# Fitting an antibody to a charged and aromatic helix on an EexN family lipoprotein

A helix that displays both charged and aromatic side chains poses two chemical problems at once. Charges need partners to make up for the water they lose on binding, while rings need close-fitting nonpolar cover. The target here, an EexN family lipoprotein, presented such a surface to an antibody Fv.

Target sequence: MKKILILVVLFLTGCDNNKTVSYWSEHPEERTDYLKKCRNGDVDRSSQNCENARISQSREKTSESFKFFENAFKN

Starting antibody: VH: EVQLQESGTELVKPGASVKISCKASGYTFTDYYMHWVKQRPEQGLEWIGYINPKTGLTKYNEKFKVKATLTADQSSSTAYMQLNSLTSEDSAVYFCKRVHPISPEGDYWGQGTTLTVSS VL: DIELTQSPSSLSASLGGKVTITCKASQDIDGLLGWYQHKPGKGPRLLIHYSELRAPGIPSRFRGSGSGRDYSFSISNLEGGDIATYYCLQWYYGSTFGGGTKLEIK

The predicted pose of the binder on its target:
Amino acid sequence: MKKILILVVLFLTGCDNNKTVSYWSEHPEERTDYLKKCRNGDVDRSSQNCENARISQSREKTSESFKFFENAFKN
Amino acid sequence: EVQLQESGTELVKPGASVKISCKASGYTFTDYYMHWVKQRPEQGLEWIGYINPKTGLTKYNEKFKVKATLTADQSSSTAYMQLNSLTSEDSAVYFCKRVHPISPEGDYWGQGTTLTVSS
Amino acid sequence: DIELTQSPSSLSASLGGKVTITCKASQDIDGLLGWYQHKPGKGPRLLIHYSELRAPGIPSRFRGSGSGRDYSFSISNLEGGDIATYYCLQWYYGSTFGGGTKLEIK
Repeated sequence: MKKILILVVLFLTGCDNNKTVSYWSEHPEERTDYLKKCRNGDVDRSSQNCENARISQSREKTSESFKFFENAFKN
Repeated sequence: EVQLQESGTELVKPGASVKISCKASGYTFTDYYMHWVKQRPEQGLEWIGYINPKTGLTKYNEKFKVKATLTADQSSSTAYMQLNSLTSEDSAVYFCKRVHPISPEGDYWGQGTTLTVSS
Repeated sequence: DIELTQSPSSLSASLGGKVTITCKASQDIDGLLGWYQHKPGKGPRLLIHYSELRAPGIPSRFRGSGSGRDYSFSISNLEGGDIATYYCLQWYYGSTFGGGTKLEIK
């Protein structure tokens, strides 16, 4: 009984919560905190979560780089 | 399939002007910036500038601000670069390059246009 | 304009070896830097974007890193197909290429 309960708990706590690039884009503060864990090695830096968070940040910063010229576009 | 078809090889005399074309197909022309890049064997790659085909807004490398004029024609899905007051320093291969406004990994390059400035 | 100082200007290495190329920006560019491979007769190919992200289809032996002003690019397990000129490019403000690194493989 105790051995079975321990294995069940480990499987439930080990379930991966893969988040999409869109999720990270909609949650920038959570993304910033998570990317610190990726850099520090607190999570696997090669994981899909870390990759998707980096892609999200890359796209936000690239968009900001171009927006200075697009302000005149909106007028 | 995405294609950027540049105009053919140009042989021109010093002091003249040339207009290089880049015809886009296989995507929505106005959704991407068009960049221009100069390549010389000894000097490598140099960024000239870009145009937003939707708005006509341009940004130039300061080195090329007087030399180059970038335009785009939405109806023909064609970007243009005019180079003025040609000298031997302008002899190069010129690439057009499609760039996504937020996804830098989404670029695509034309085949290049060879310009030779000779008397 | 932002300057990119790329080093070295040329390299020679053996098959199966590893090379490292550096790129130093004249100011902080916030990781908005990529690495391109250019072979004669072809358009340049994007290998790395956002300093460390591999472009689609690029094998893991191509690696980028860095932040602020200081960026690195490496190729491990060198193959004959890696003979090319490599460039860094920034898009933080306008755009700028580094001076390039010609790679030869013995």

Every structure and binding effect described here came from a model's predictions, with nothing measured. Numbering is sequential along each chain. Antibody residues carry VH or VL, and unprefixed residues belong to the target.

In the starting model, VL met Arg54 and Lys61, the third VH loop met Arg59, and the first and second VH loops faced Phe66, Phe69, Glu70 and Phe73. Each mutant was built on the current lead and compared with it.

## VH glutamate 105 to glutamine

Swapping VH glutamate 105 to glutamine was computed to be unfavorable. The glutamate had formed a salt bridge with Arg59, whereas the mutant could not be placed reliably on the target. Glutamine keeps the shape but drops the charge, which suggests the charge mattered.

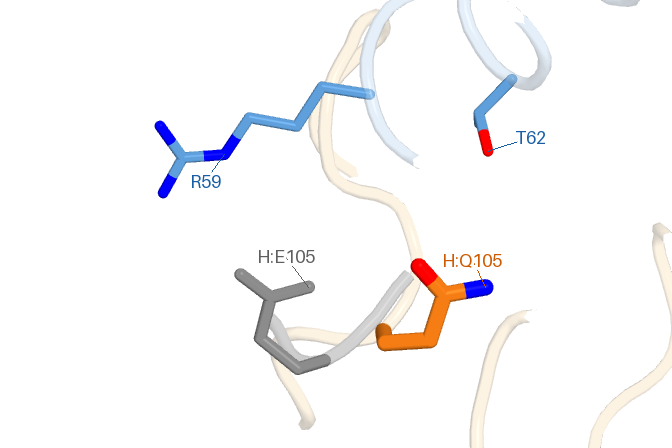
VH glutamate 105 to glutamine beside Arg59 and Thr62, with the old side chain gray, the new one orange and target residues blue. Only one of the repeated predictions is pictured each time, with dashes for its possible hydrogen bonds; some don't hold up in repeat predictions, and the text doesn't count them.

## VL glutamate 52 to glycine

Changing VL glutamate 52 to glycine was also computed to be unfavorable. The glutamate had lain against Arg54 and paired with its charge. Glycine can do neither, a likely reason the model settled on no clear binding arrangement.

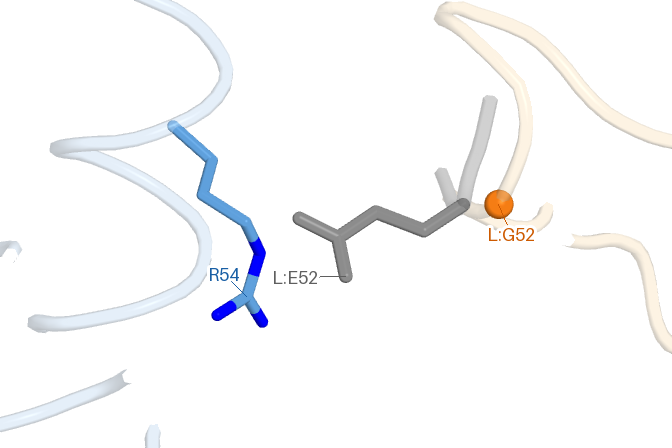
VL glutamate 52 to glycine, shown with Arg54.

## VL tyrosine 93 to threonine

The swap of VL tyrosine 93 to threonine came out unfavorable in the calculation. This tyrosine only grazed Ser65, yet the mutant's placement became uncertain. So faint a contact does not explain the result, and the starting design remained the current lead.

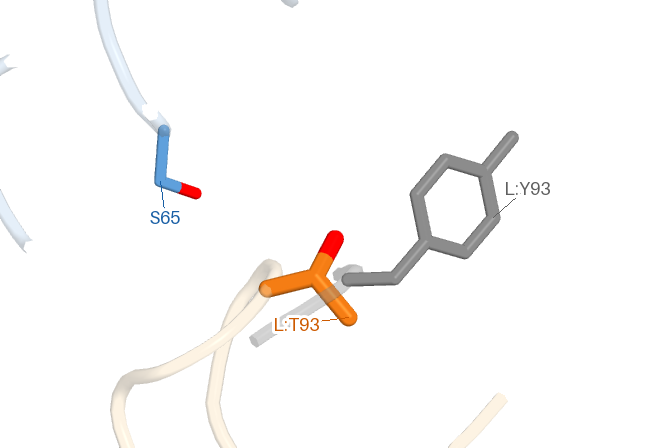
VL tyrosine 93 to threonine, shown with Ser65.

## VH leucine 57 to phenylalanine and VH glycine 106 to leucine

Together, VH leucine 57 to phenylalanine and VH glycine 106 to leucine were computed to be favorable, and both were carried forward. VH Phe57 kept the leucine's contacts with Phe69 and Phe73 and also reached Glu70. VH position 106 had no lasting target contact in either form.

Elsewhere, VL Tyr50 gained a hydrogen bond to Lys61, and VL Tyr93 settled against Phe69 as VH Tyr50 left it. A broader nonpolar surface may have helped, but neither swap was tried alone.

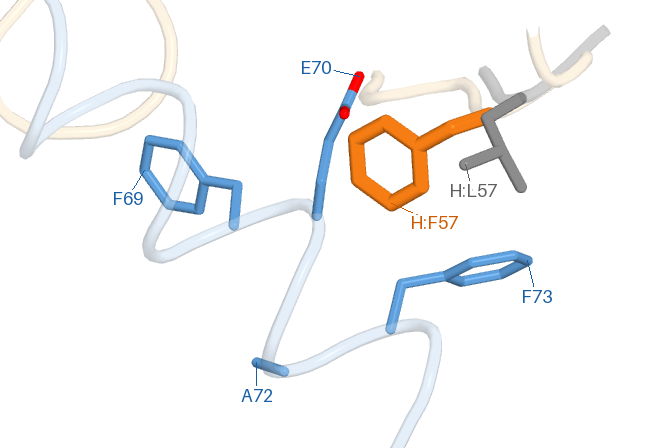
VH leucine 57 to phenylalanine, shown with Phe69, Glu70, Ala72 and Phe73.

## VH tyrosine 33 to tryptophan

Replacing VH tyrosine 33 with tryptophan was computed to be strongly unfavorable. The tyrosine had rested against Phe66, and the mutant yielded no dependable complex. The larger double ring may not have fitted there.

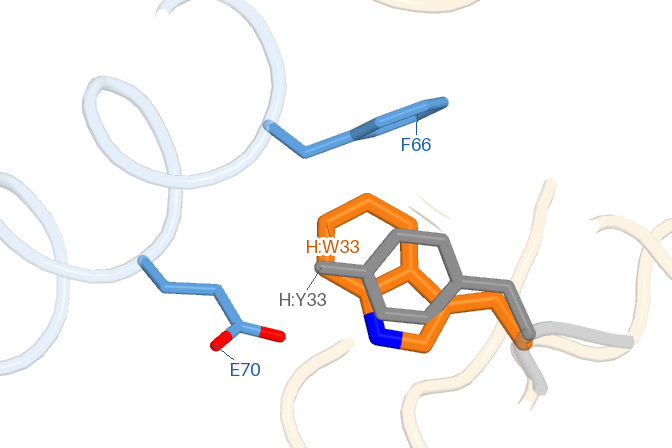
VH tyrosine 33 to tryptophan, laid onto the earlier design's pose beside Phe66 and Glu70.

## VL tyrosine 93 to phenylalanine

Turning VL tyrosine 93 to phenylalanine was computed to be about neutral, so the tyrosine stayed. Both rings leaned on Phe69. Set beside the threonine mutant, this suggested that the ring was useful and its hydroxyl dispensable.

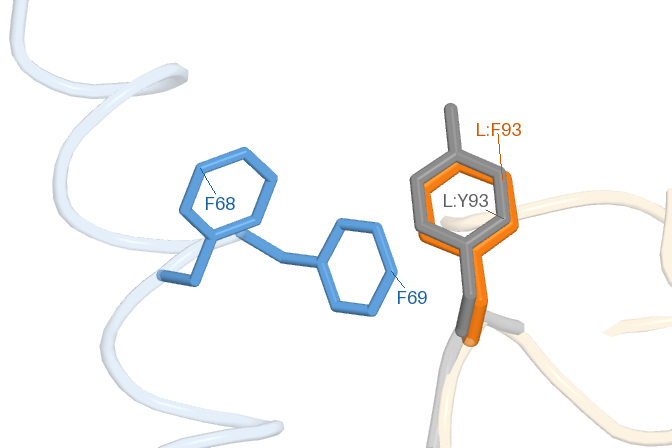
VL tyrosine 93 to phenylalanine, shown with Phe68 and Phe69.

## VH proline 101 to glycine

For VH proline 101 to glycine, the computed effect was strongly unfavorable. The proline had only brushed Thr62, Ser63 and Phe66, but without it the antibody's position was unresolved. Proline restricts the backbone and glycine frees it, so the swap perhaps loosened the loop that presents VH Ser103 and VH Glu105 to Arg59.

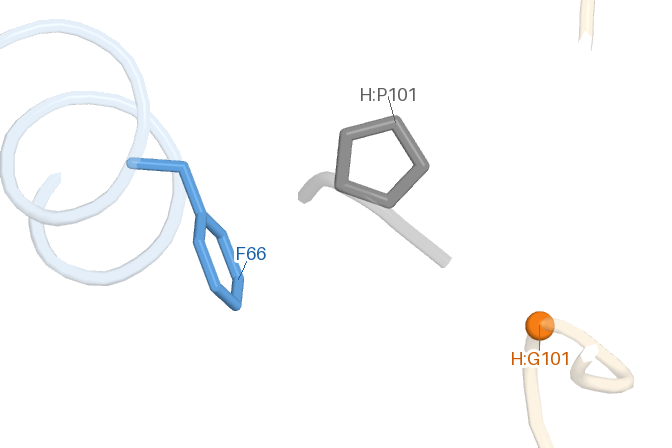
VH proline 101 to glycine, laid onto the earlier design's pose beside Phe66.

## VH phenylalanine 57 to tyrosine and VL tyrosine 50 to phenylalanine

Pairing VH phenylalanine 57 to tyrosine with VL tyrosine 50 to phenylalanine was computed to be highly unfavorable, and no trustworthy arrangement emerged. The first swap added a hydroxyl to a ring lying against Phe69, Glu70 and Phe73. The second removed one from a residue that had hydrogen-bonded to Gln57 and Lys61. Either could have been responsible.

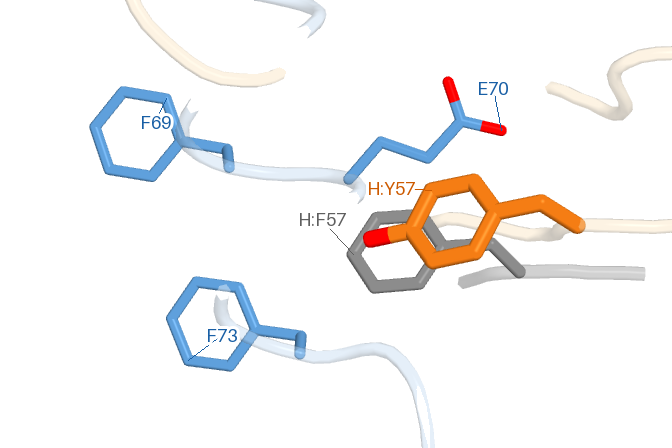
VH phenylalanine 57 to tyrosine, shown with Phe69, Glu70 and Phe73.

## VH phenylalanine 57 to methionine

The change of VH phenylalanine 57 to methionine was computed to be favorable and entered the current lead. Methionine touched Phe69, Glu70 and Phe73, just as the ring had. The contacts did not account for the gain, though a flexible nonpolar chain may have fitted more comfortably.

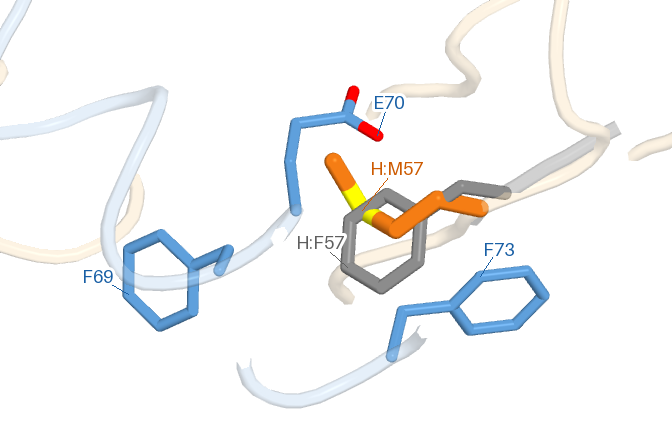
VH phenylalanine 57 to methionine, shown with Phe69, Glu70 and Phe73.

## VL tyrosine 92 to histidine

A favorable effect was computed for VL tyrosine 92 to histidine, and the swap was kept. Both residues hydrogen-bonded to Ser65 through the backbone, so the contacts left the advantage unexplained.

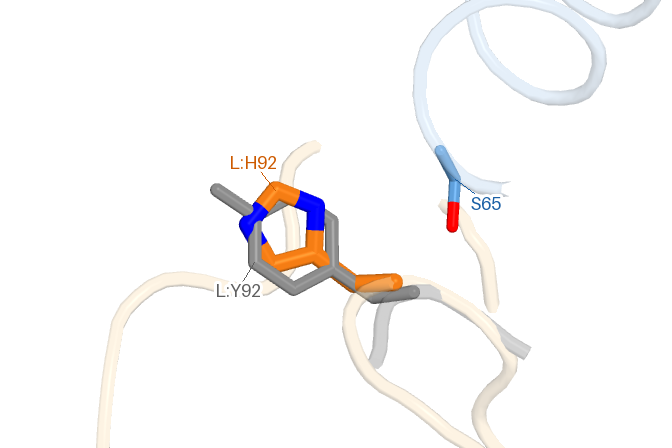
VL tyrosine 92 to histidine, shown with Ser65.

## VH asparagine 52 to leucine and VH serine 103 to alanine

The mutant combining VH asparagine 52 to leucine and VH serine 103 to alanine was computed to be strongly unfavorable. The asparagine had hydrogen-bonded to Glu70, while leucine made no consistent contact. Alanine still touched Arg59 but lacked the serine's hydrogen bond.

VH Thr55 also lost its bond to Glu70, and VH Tyr50 and VH Val99 came away from Phe66. Depriving charged residues of polar partners was plausibly costly, although the two swaps could not be separated.

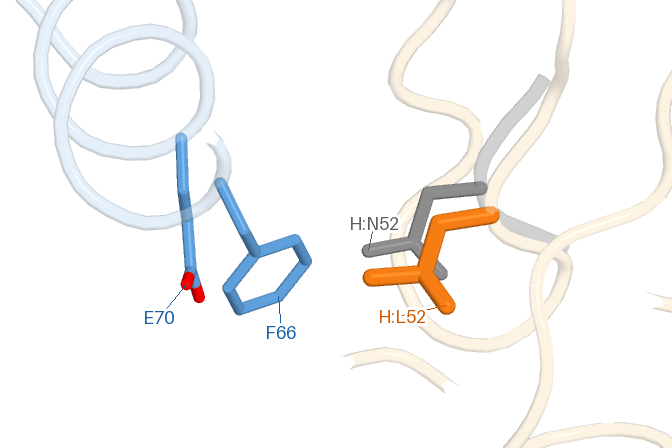
VH asparagine 52 to leucine, shown with Phe66 and Glu70.

## VH threonine 55 to asparagine and VL glycine 94 to isoleucine

Made together, VH threonine 55 to asparagine and VL glycine 94 to isoleucine were computed to be unfavorable. Asparagine preserved the hydrogen bond to Glu70, and isoleucine pressed against Phe69, which glycine had only skimmed. Meanwhile, VH Ile102 shifted from Ser63 to Arg59, and VH Asn52 no longer lay snugly against Glu70. These rearrangements offered no clear cause for the decline.

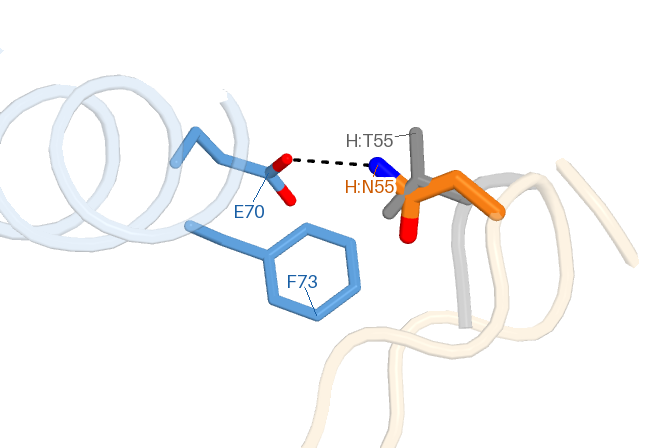
VH threonine 55 to asparagine, shown with Glu70 and Phe73.

## VH methionine 57 to asparagine

Exchanging VH methionine 57 for asparagine was computed to be very unfavorable. Asparagine hydrogen-bonded to Glu70 and still touched Phe73, but gave up Phe69. VH Thr55 lost its bond to Glu70, and VL Tyr93 also left Phe69. The new hydrogen bond thus seemed only to replace another, at the cost of nonpolar cover that leucine, phenylalanine and methionine had all supplied.

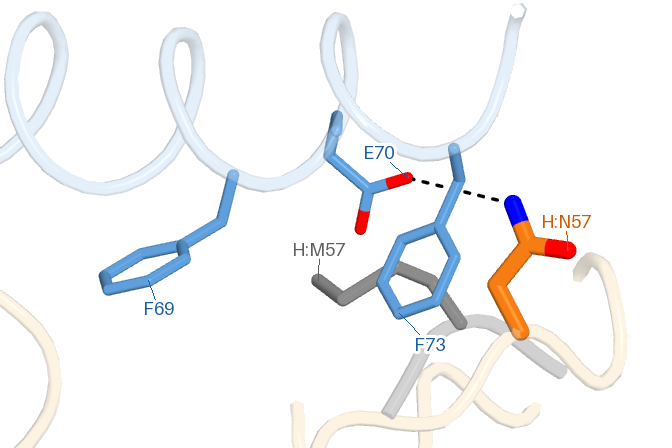
VH methionine 57 to asparagine, shown with Phe69, Glu70 and Phe73.

## VH tyrosine 32 to phenylalanine and VL serine 95 to tyrosine

The combination of VH tyrosine 32 to phenylalanine and VL serine 95 to tyrosine was computed to be favorable and became the current lead. Neither ring at VH position 32 engaged the target steadily. VL Tyr95, however, reached Phe69, which the serine had not.

VH Trp47 and VH Tyr50 also closed around Phe69, and VH Lys59 hydrogen-bonded to its backbone, while VH Asn52 and VH Thr55 lost their bonds to Glu70. Enclosing Phe69 may have outweighed those losses, but neither swap could be credited alone.

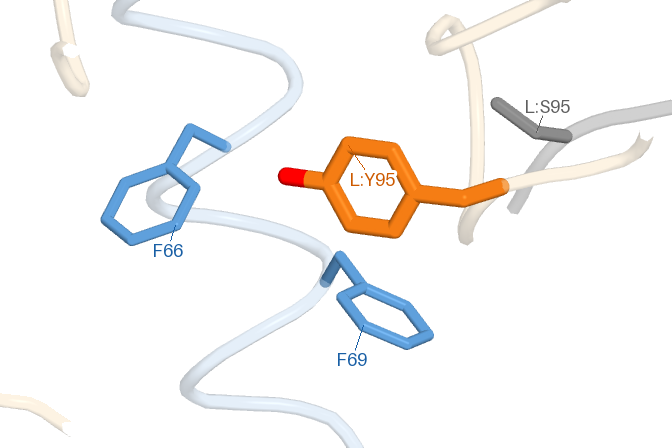
VL serine 95 to tyrosine, shown with Phe66 and Phe69.

## VL leucine 32 to tyrosine and VL tyrosine 93 to histidine

Introducing both VL leucine 32 to tyrosine and VL tyrosine 93 to histidine was computed to be strongly unfavorable. The leucine had lain along Lys61, and the tyrosine against Phe68, Phe69 and Ala72. The mutant could not be positioned with any certainty. Crowding near Lys61 or a smaller, more polar ring beside the phenylalanines could each have contributed.

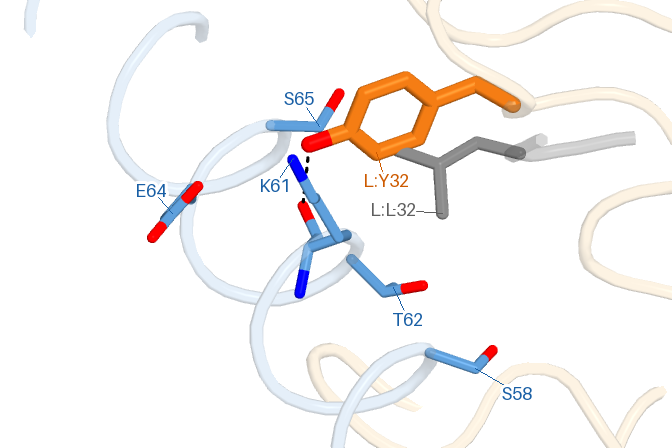
VL leucine 32 to tyrosine, shown with Ser58, Lys61, Thr62, Glu64 and Ser65.

## The resulting antibody

The best design overall differed from the start by VH Phe32, VH Met57, VH Leu106, VL His92 and VL Tyr95. Its predicted binding was far more favorable, and its interface was modelled with confidence. Glu70 now took hydrogen bonds from VH Tyr33 and VH Tyr50, and remained the only clear contact of VH Met57.

Final antibody: VH: EVQLQESGTELVKPGASVKISCKASGYTFTDFYMHWVKQRPEQGLEWIGYINPKTGMTKYNEKFKVKATLTADQSSSTAYMQLNSLTSEDSAVYFCKRVHPISPELDYWGQGTTLTVSS VL: DIELTQSPSSLSASLGGKVTITCKASQDIDGLLGWYQHKPGKGPRLLIHYSELRAPGIPSRFRGSGSGRDYSFSISNLEGGDIATYYCLQWHYGYTFGGGTKLEIK

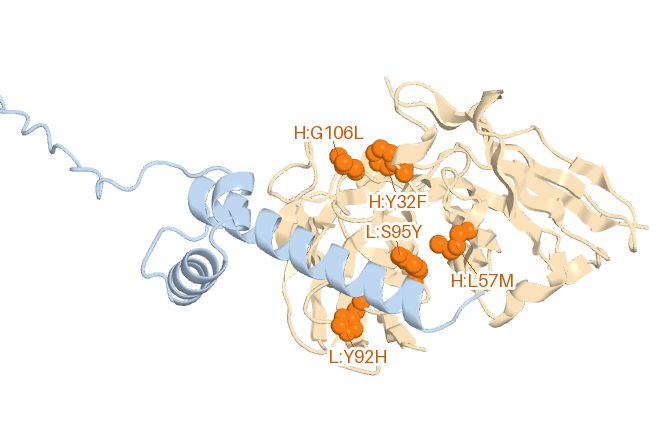
The whole final complex, with the target pale blue, the antibody pale orange and side chains that differ from the start as orange spheres.

## What this target wants from a binder

Along the basic stretch, the predictions favored acidic partners: VL Glu52 for Arg54 and VH Glu105 for Arg59. Lys61 stayed paired with VL Asp30, though that residue was never varied. VL Tyr50, VL Trp91 and VH Ser103 supplied supporting hydrogen bonds.

At the aromatic end, the predictions favored rings around Phe69, with tyrosine or phenylalanine at VL position 93 and, less certainly, tyrosine at VL position 95. They preferred a nonpolar side chain at VH position 57, methionine most of all, along with tyrosine at VH position 33, proline at VH position 101 and histidine at VL position 92. Glu70 kept hydrogen-bond partners, although their identity changed.

The predictions argued against removing either glutamate's charge, enlarging VH Tyr33 to tryptophan, replacing VH Pro101 with glycine, or trading nonpolar cover near Phe69 for a small polar side chain.